Sequence edits at the interface of a nanobody and a DUF3572 family protein

The target is a DUF3572 family protein from Ahrensiaceae.

Target sequence: MTPLSHTAAEALALAGLARLAADDELLLRFCELTGILSNEMREAATQPNFLPGVLDFYLAHEPDLLDWARGDDFPPEHVMAARYALAPEDMAGMQ

Starting nanobody, numbered sequentially along the chain: DVQLVESGGGLVQPGGSLRLSCAASESLTDYDVMAWYRQGPGEQRELVAVISLEDLTKYADSVKGRFTISRDNAKNMVYLLMSNLRPEDTAVYYCNRVNSTPWGQGTQVTVSS

Backbone model:
């Protein structure tokens, strides 16, 4: 697996965000799990842990992850690679 | 499915500006995450800018403050405004949806004195 750049990982997370924003059920579940209200999403997106949180949402529920990866025709393992690229502080101890 | 045609490249001196355009064959919506990529001589293709819903944008560190991605969904257009160009910005520039595998021909940008 080729490592993703930080910006490529952000782009993948933004694609995941767009997908959940377009699906009322996914959006509702994301908001319930994160505590973010739907009218607060733009402000939440300025926070440094927001995009990693979008990726974590999919990583925590494999059927949604696999549906996304199949629908957009990319390998599902790219989501984990993007998660590592976005959270160097959280992953720094793993070296 | 969606065809994307890049244009607006050319030869420019260092410090100059160019605006690249990307015309889509189908309607673009706020849920389409669009990006510009580039591939320089002997280099791997790299993502330089992405635009998502609510016009949320992200940029590679190498272009921050110099490049601006934008779009006009009514015209099915995505743009990349490049300012203060440097020789290392020389590349073929491609527009695509994030995660899409078909690549267009791209548009050549050459920054040289």
């Amino acid at each position: 697996m080729t490592p993703l750049s930080h910006t490529a990982a952000e782009a993948l997370a933004l694609a995941g965000l767009a997908r959940l924003a377009a699906d009322d059920e996914l959006l509702l579940r994301f908001c319930e799990l994160t505590g973010i209200l739907s009218n607060e999403m733009r402000e939440a997106a300025t926070q440094p842990n927001f995009l990693p949180g979008v990726l974590d949402f999919y990583l925590a529920h494999e059927p949604d992850l696999l549906d996304w990866a199949r629908g957009d025709d990319f390998p599902p393992e790219h989501v984990m690679a993007a998660r590592y690229a976005l959270a160097p502080e959280d992953m720094a101890g793993m070296q | 499915d969606v065809q994307l045609v890049e244009s607006g490249g050319g030869l420019v001196q260092p410090g100059g500006s160019l605006r690249l355009s990307c015309a889509a064959s189908e309607s673009l919506t706020d849920y389409d995450v669009m990006a510009w990529y580039r591939q320089g001589p002997g280099e791997q293709r790299e993502l330089v800018a992405v635009i998502s819903l609510e016009d949320l944008t992200k940029y590679a560190d190498s272009v921050k403050g110099r490049f601006t991605i934008s779009r006009d969904n009514a015209k099915n257009m995505v743009y990349l405004l490049m300012s203060n160009l440097r020789p290392e910005d020389t590349a073929v520039y491609y527009c695509n949806r994030v995660n899409s595998t078909p690549w267009g021909q791209g548009t050549q940008v050459t920054v040289s004195s």

All structures and outcomes described here are computed predictions, and none is a measurement.

(1) The first candidate combines Y31F, L53I and E54W and, compared with the starting design, is predicted to enhance affinity for the target. In the binder's CDR2, Glu54 forms a salt bridge and a backbone hydrogen bond with target Arg42. Trp54 exchanges these for packing against target Leu17, Met41, Arg42 and Ala45, a largely nonpolar patch that plausibly suits a broad indole ring. Phe31 and Ile53 keep their predecessors' contacts, and binder Ser52 gains a hydrogen bond to the backbone of target Leu14. All three edits, whose effects are not separated here, pass into the template, the best design so far and the basis for further edits.

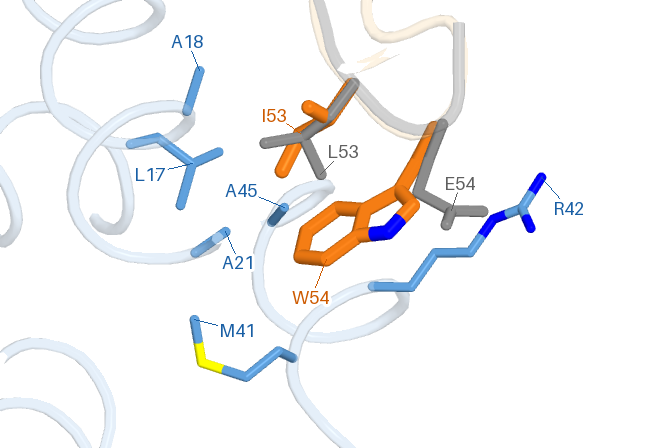
E54W and L53I beside target Leu17, Met41, Arg42 and Ala45, with old side chains in gray, new ones in orange and target residues in blue. In every panel, a dashed line is a polar contact in that particular model; a bond that most other predictions lack is treated as absent in the text.

(2) The binder is altered by V33A and L56N, and its predicted grip on the target loosens greatly. In the template, Val33 rests on target Leu14 and Ala15, and Leu56 on target Leu14 and Ala45. The candidate cannot be placed reliably, but shortening one side chain and making the other polar probably strips nonpolar cover from Leu14.

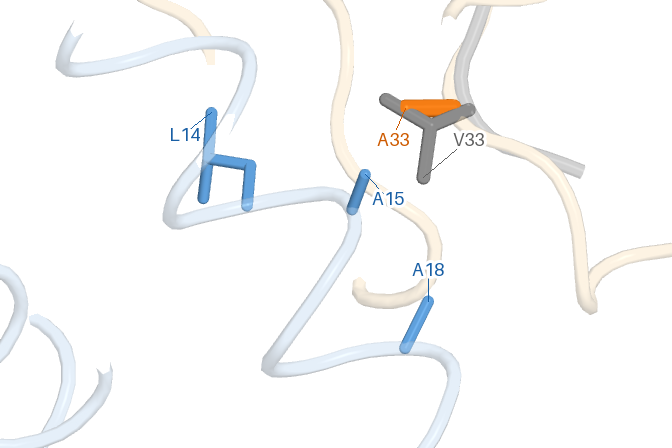
V33A near target Leu14, Ala15 and Ala18, with the candidate laid onto the template's pose.

(3) The V33I and Y59A candidate's computed affinity decreases sharply. The larger Ile33 meets target Ala15 and Ala18 instead of Leu14 and Ala15, while binder Val98 and Asn99 lose contact with target Ala11 and Phe74, respectively. Ala59 keeps the backbone hydrogen bond to target Thr7. The added bulk may displace CDR3, although removal of the tyrosine ring could also contribute.

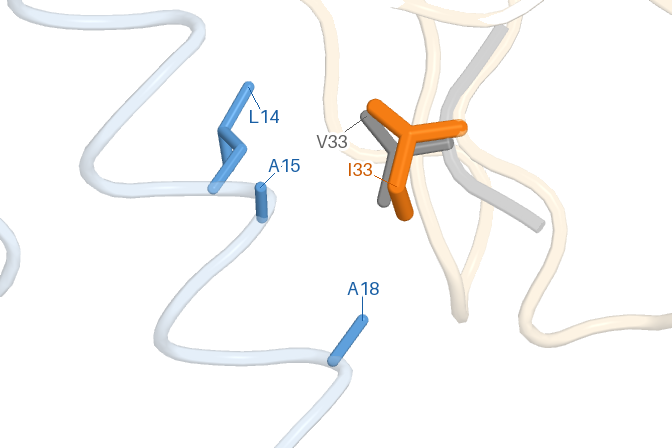
V33I beside target Leu14, Ala15 and Ala18.

(4) For the candidate carrying W54E and T57A, the predicted strength of binding shrinks. Glu54 recovers its salt bridge and backbone hydrogen bond with target Arg42 but gives up the tryptophan's broad packing. Binder position 57 has no lasting contact before or after, so the likeliest reading is that covering this patch is worth more than pairing with its charge.

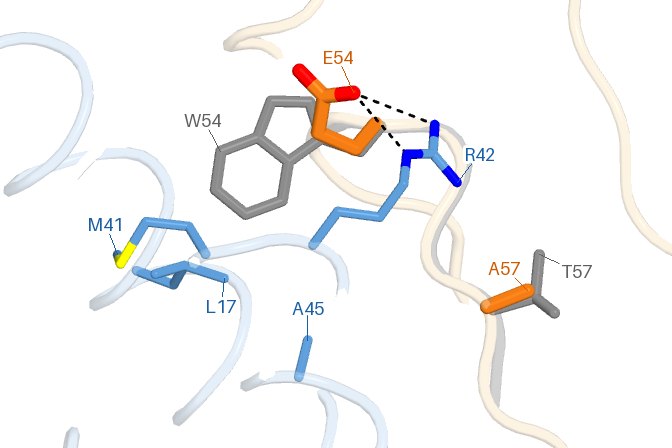
W54E and T57A, with target Leu17, Met41, Arg42 and Ala45.

(5) Compared with the template, S52G, I53L and W54E are predicted to reduce affinity. Gly52 loses both the serine's hydrogen bond and its packing at target Leu14. Leu53 only grazes target Leu17 and Ala21, and Glu54 scarcely reaches target Arg42, suggesting that this whole stretch of CDR2 sits less snugly.

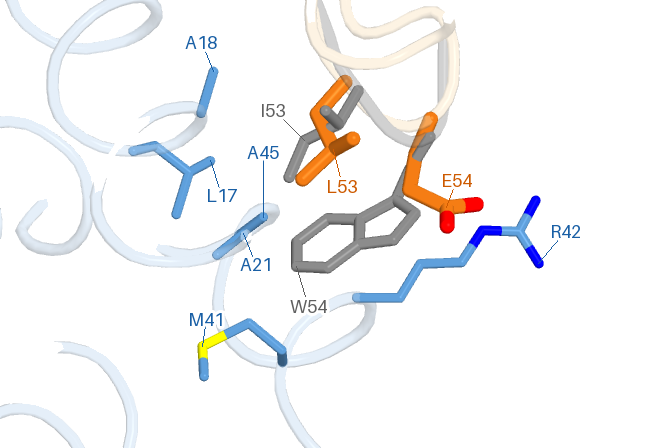
W54E and I53L beside target Leu17, Ala21, Met41 and Arg42.

(6) With S52D, Y59V and N99K, the binder's modelled grip is much loosened. No dependable pose emerges to replace the template's contacts with target Leu14, Thr7 and Phe74. Placing charges beside the nonpolar Leu14 and Phe74 could be costly, but there are no new contacts to confirm this.

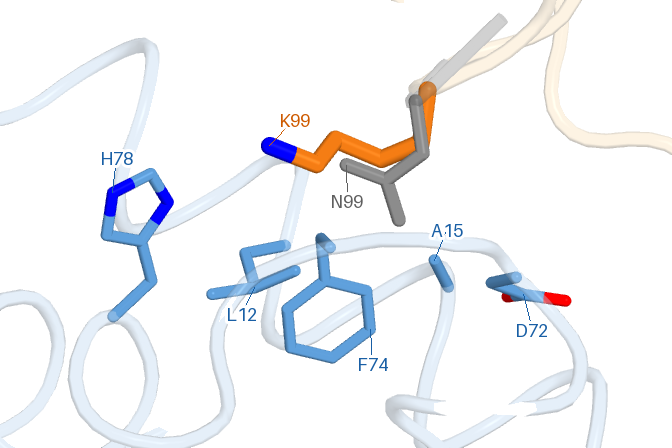
N99K, with target Leu12, Asp72, Phe74 and His78.

(7) The expected affinity of the I53L, W54E and N99T candidate decreases. Leu53 retains target Ala18 but loses Leu17, Glu54 engages only target Arg42, and binder Ser52 loses its hydrogen bond. Thr99 lies against target Phe74 as the asparagine does, which points tentatively to CDR2 as the source of the loss.

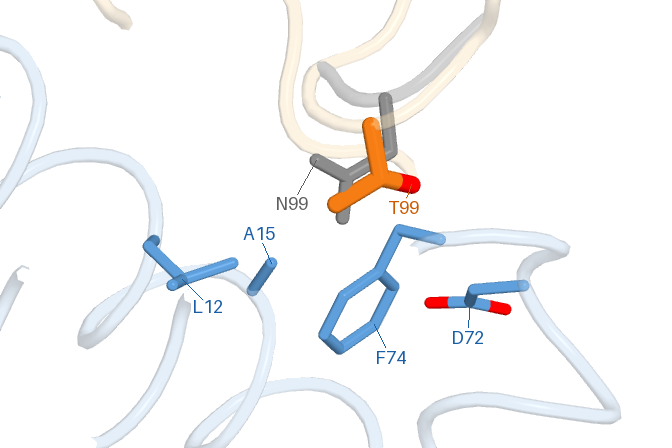
N99T, with target Leu12, Ala15, Asp72 and Phe74.

(8) For W54E with K58I, the computed strength of binding shrinks markedly. Ile58 touches target Thr7, Glu10, Ala11 and Leu14 but cannot reproduce the lysine's salt bridge to Glu10. Glu54 is again confined to target Arg42, and binder Val50 parts from target Leu14. The loss exceeds those of the earlier W54E candidates, suggesting that added nonpolar contact does not compensate for the charge pair.

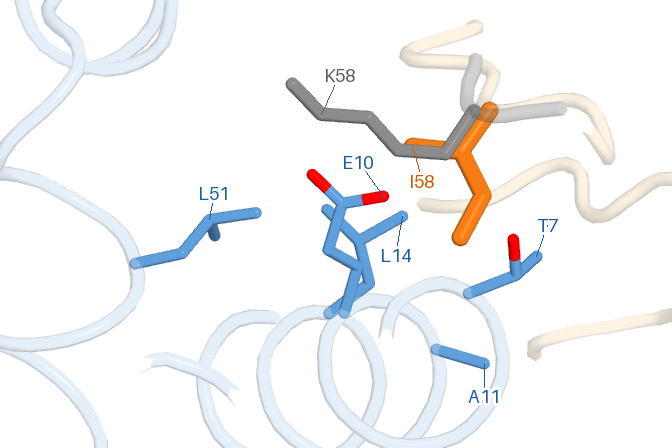
K58I beside target Thr7, Glu10, Ala11 and Leu14.

(9) Relative to the template, S52A, I53V and L56Q are predicted to reduce affinity. Ala52 stays against target Leu14 without a hydrogen bond, the shorter Val53 loses target Ala18, and the polar Gln56 loses target Ala45. Binder Val33 also leaves target Ala15. Thinner packing may explain the result, but no single edit can be held responsible.

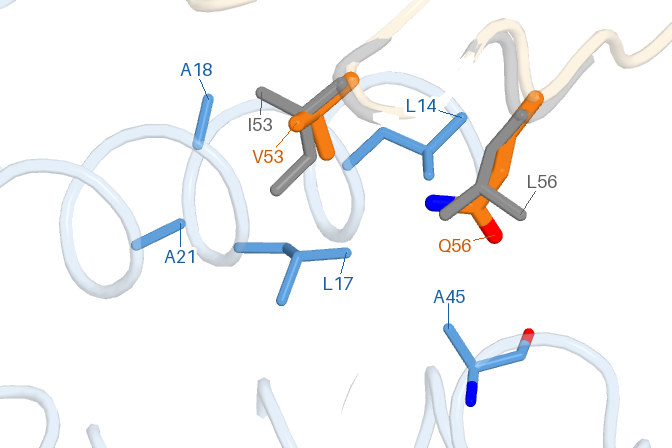
L56Q and I53V, with target Leu14, Leu17, Ala18 and Ala45.

(10) The binder is altered by W54Y, L56Y and N99W, and its predicted grip loosens considerably. Tyr54 keeps target Met41 and Arg42 but not Leu17 or Ala45. Tyr56 adds target Thr46, Leu51 and a hydrogen bond to the Ala45 backbone, while Trp99 moves from target Phe74 to Leu12 and His78. Binder Ile53 loses target Ala18, so the new contacts may come at the expense of the fit around Leu17 and Ala18.

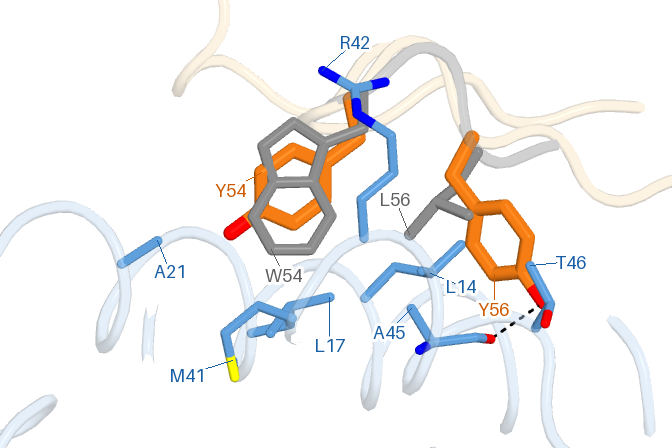
W54Y and L56Y beside target Leu14, Met41, Arg42, Ala45 and Thr46.

(11) The W54M and N99R candidate's modelled affinity decreases steeply. Met54 reaches only target Met41 and Arg42, suggesting that a flexible nonpolar chain is a poor substitute for the flat indole. Arg99 keeps target Phe74 and adds Leu12 and a hydrogen bond to His78, though its charge may be unfavorable beside nonpolar residues. Binder Val33 also loses target Ala15.

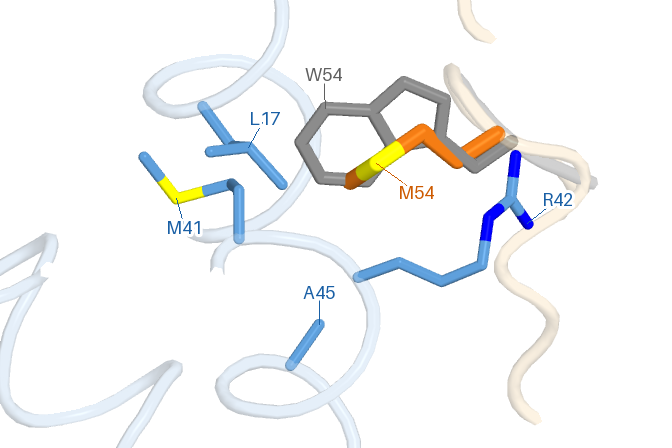
W54M beside target Leu17, Met41, Arg42 and Ala45.

(12) For L56F with Y59I, the expected strength of binding shrinks substantially. Phe56 lies on target Ala45 and Thr46 and no longer covers Leu14, while Ile59 loses the backbone hydrogen bond to target Thr7. Binder Ile53 also leaves target Ala18. Retaining Trp54 thus appears insufficient when other contacts along this helix weaken.

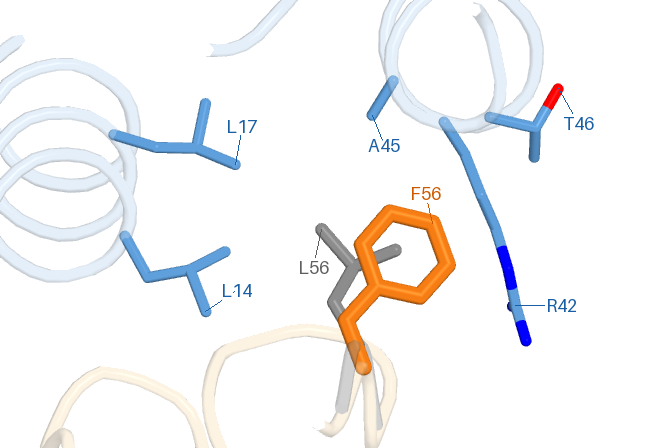
L56F, with target Leu14, Ala45 and Thr46.

(13) F31L and S52A, compared with the template, are predicted to enhance affinity. Where Phe31 rests on target Ala21 and Ala22, Leu31 only brushes these and Ala18. Ala52 keeps its packing on target Leu14 but loses the hydrogen bond. Binder Ala60 gains a backbone hydrogen bond to target Thr7, whereas binder Val33, Ile53 and Asn99 lose their packing on target Ala15, Ala18 and Phe74, respectively. The binder may settle slightly differently, but the contacts do not readily explain the gain. Both edits are carried into the new template.

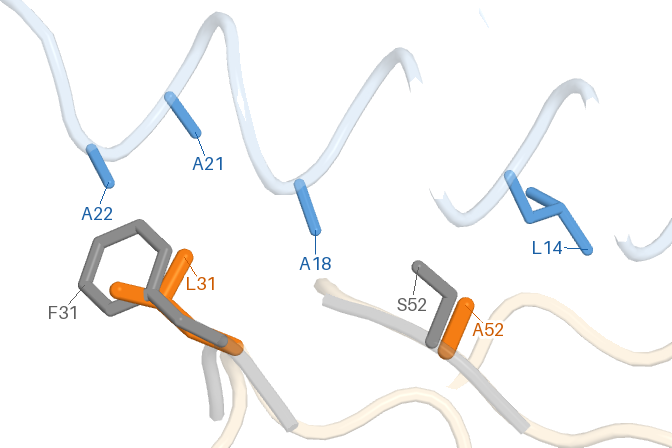
F31L and S52A, with target Leu14, Ala18, Ala21 and Ala22.

(14) Altering this template by W54N, K58Y and Y59Q greatly loosens its computed grip. The candidate has no reliable placement on the target. Presumably the small, polar Asn54 cannot cover the tryptophan's patch, and the neutral Tyr58 cannot replace the salt bridge to target Glu10. The part played by Gln59 is unresolved.

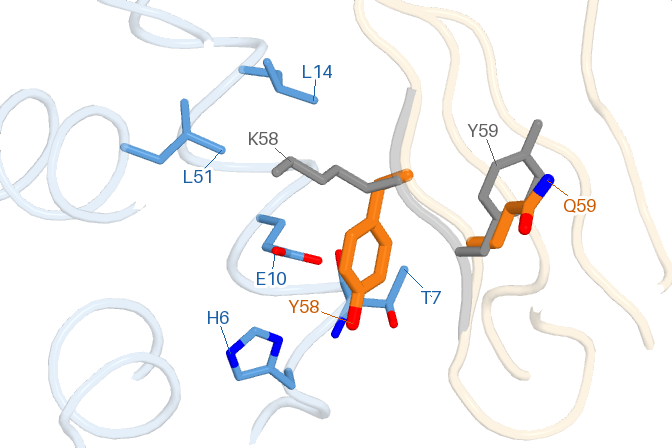
K58Y and Y59Q near target Thr7, Glu10 and Leu14, with the candidate laid onto the template's pose.

(15) The predicted affinity of the W54E and K58Y candidate decreases sharply. Its pose is likewise uncertain, even with binder Tyr59 retained. As in candidate 8, the indole and the lysine's charge are removed together, which supports their joint role in anchoring the binder.

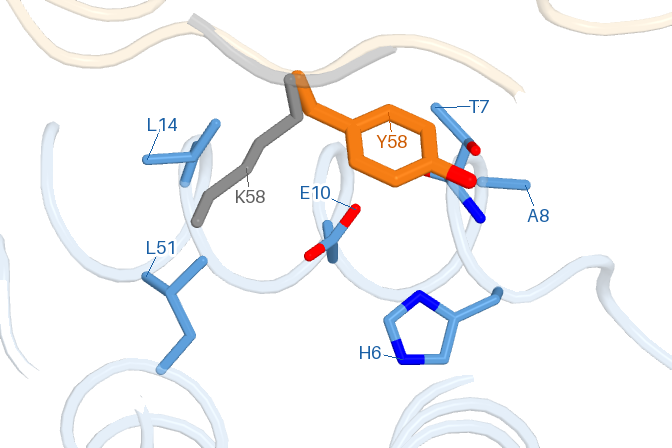
K58Y near target Thr7, Glu10 and Leu14, with the candidate superposed on the template's pose.

(16) For W54D, Y59H and N99L together, the modelled strength of binding shrinks greatly. The binder adopts a different pose, in which neither Asp54 nor His59 keeps a stable contact. Leu99, replacing an asparagine that only skims the area around target Phe74, now meets target Leu17, Ala21, Met41 and Arg42. The patch vacated by Trp54 seems to attract another nonpolar side chain, though in a less favorable arrangement.

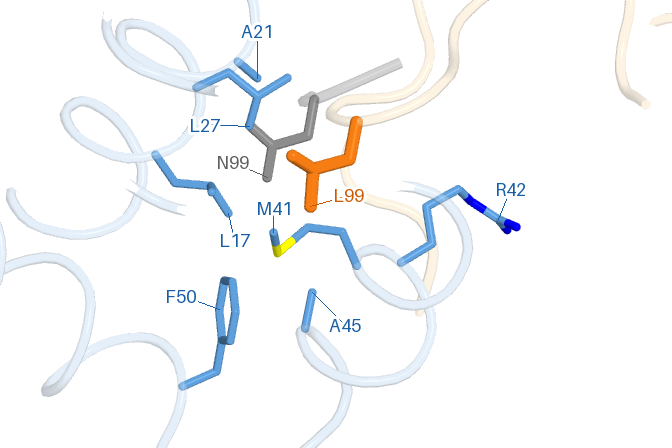
N99L beside target Leu17, Ala21, Met41 and Arg42, with the template laid onto the candidate's pose.

(17) Against the template, V50I and Y59T are predicted to reduce affinity. Ile50 adds target Thr7 and Glu10 to the valine's contacts with Ala11 and Leu14, but binder positions 59 and 60 both lose their backbone hydrogen bonds to Thr7. Either the larger Ile50 or the branched Thr59 could push this segment out of register.

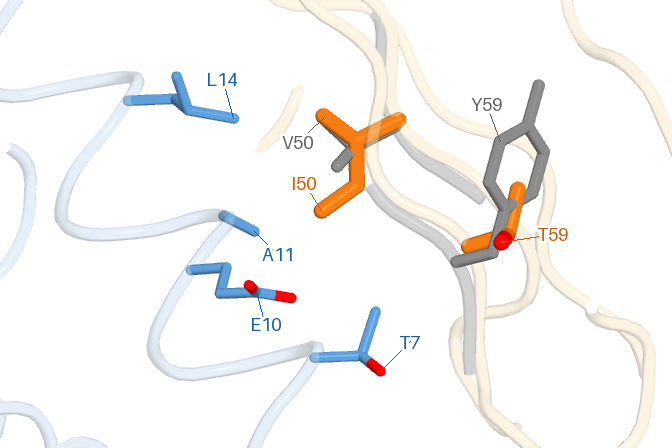
V50I and Y59T beside target Thr7, Glu10, Ala11 and Leu14.

The best design overall is candidate 13, which differs from the start by Y31L, S52A, L53I and E54W. It is predicted to bind far more strongly than the starting nanobody, and its interface is modelled with confidence.

Final sequence: DVQLVESGGGLVQPGGSLRLSCAASESLTDLDVMAWYRQGPGEQRELVAVIAIWDLTKYADSVKGRFTISRDNAKNMVYLLMSNLRPEDTAVYYCNRVNSTPWGQGTQVTVSS

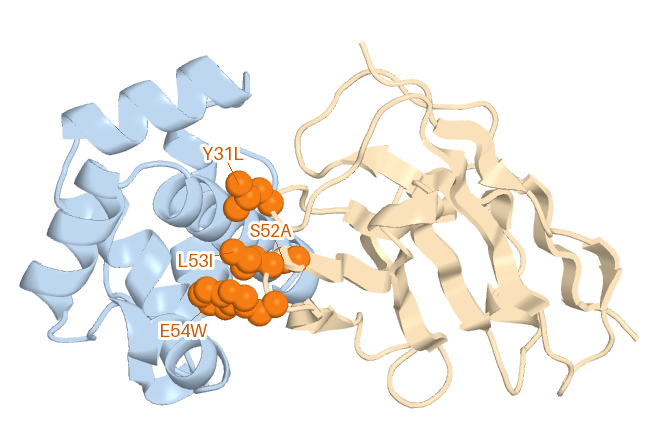
The whole final complex, with the target in pale blue, the binder in pale orange and side chains that differ from the start as orange spheres.

The predictions favor a binder that covers the target helix running through Ala11, Leu14 and Leu17 with compact nonpolar side chains, mostly from CDR2. Binder Val33, Val50, Ala52 and Leu56 gather around target Leu14, while binder Ile53 meets Leu17 and binder Val98 meets Ala11. Position 54 does best with tryptophan, which spans target Leu17, Met41, Arg42 and Ala45. The favored polar contacts are a salt bridge from binder Lys58 to target Glu10 and backbone hydrogen bonds from binder Tyr59 and Ala60 to target Thr7, against which binder Leu47 also rests. Position 52 suits a small residue and needs no hydrogen bond, at least alongside Leu31.

Because every candidate combines edits, the cautions for individual binder positions are inferences. The predictions disfavor replacing Trp54, even to gain a salt bridge, and removing the charge of Lys58. They also weigh against resizing Val33, placing polar or aromatic residues at position 56, and substituting Tyr59 or Asn99. Extra contacts bring no predicted benefit when they accompany a loss of the central packing or the polar anchors.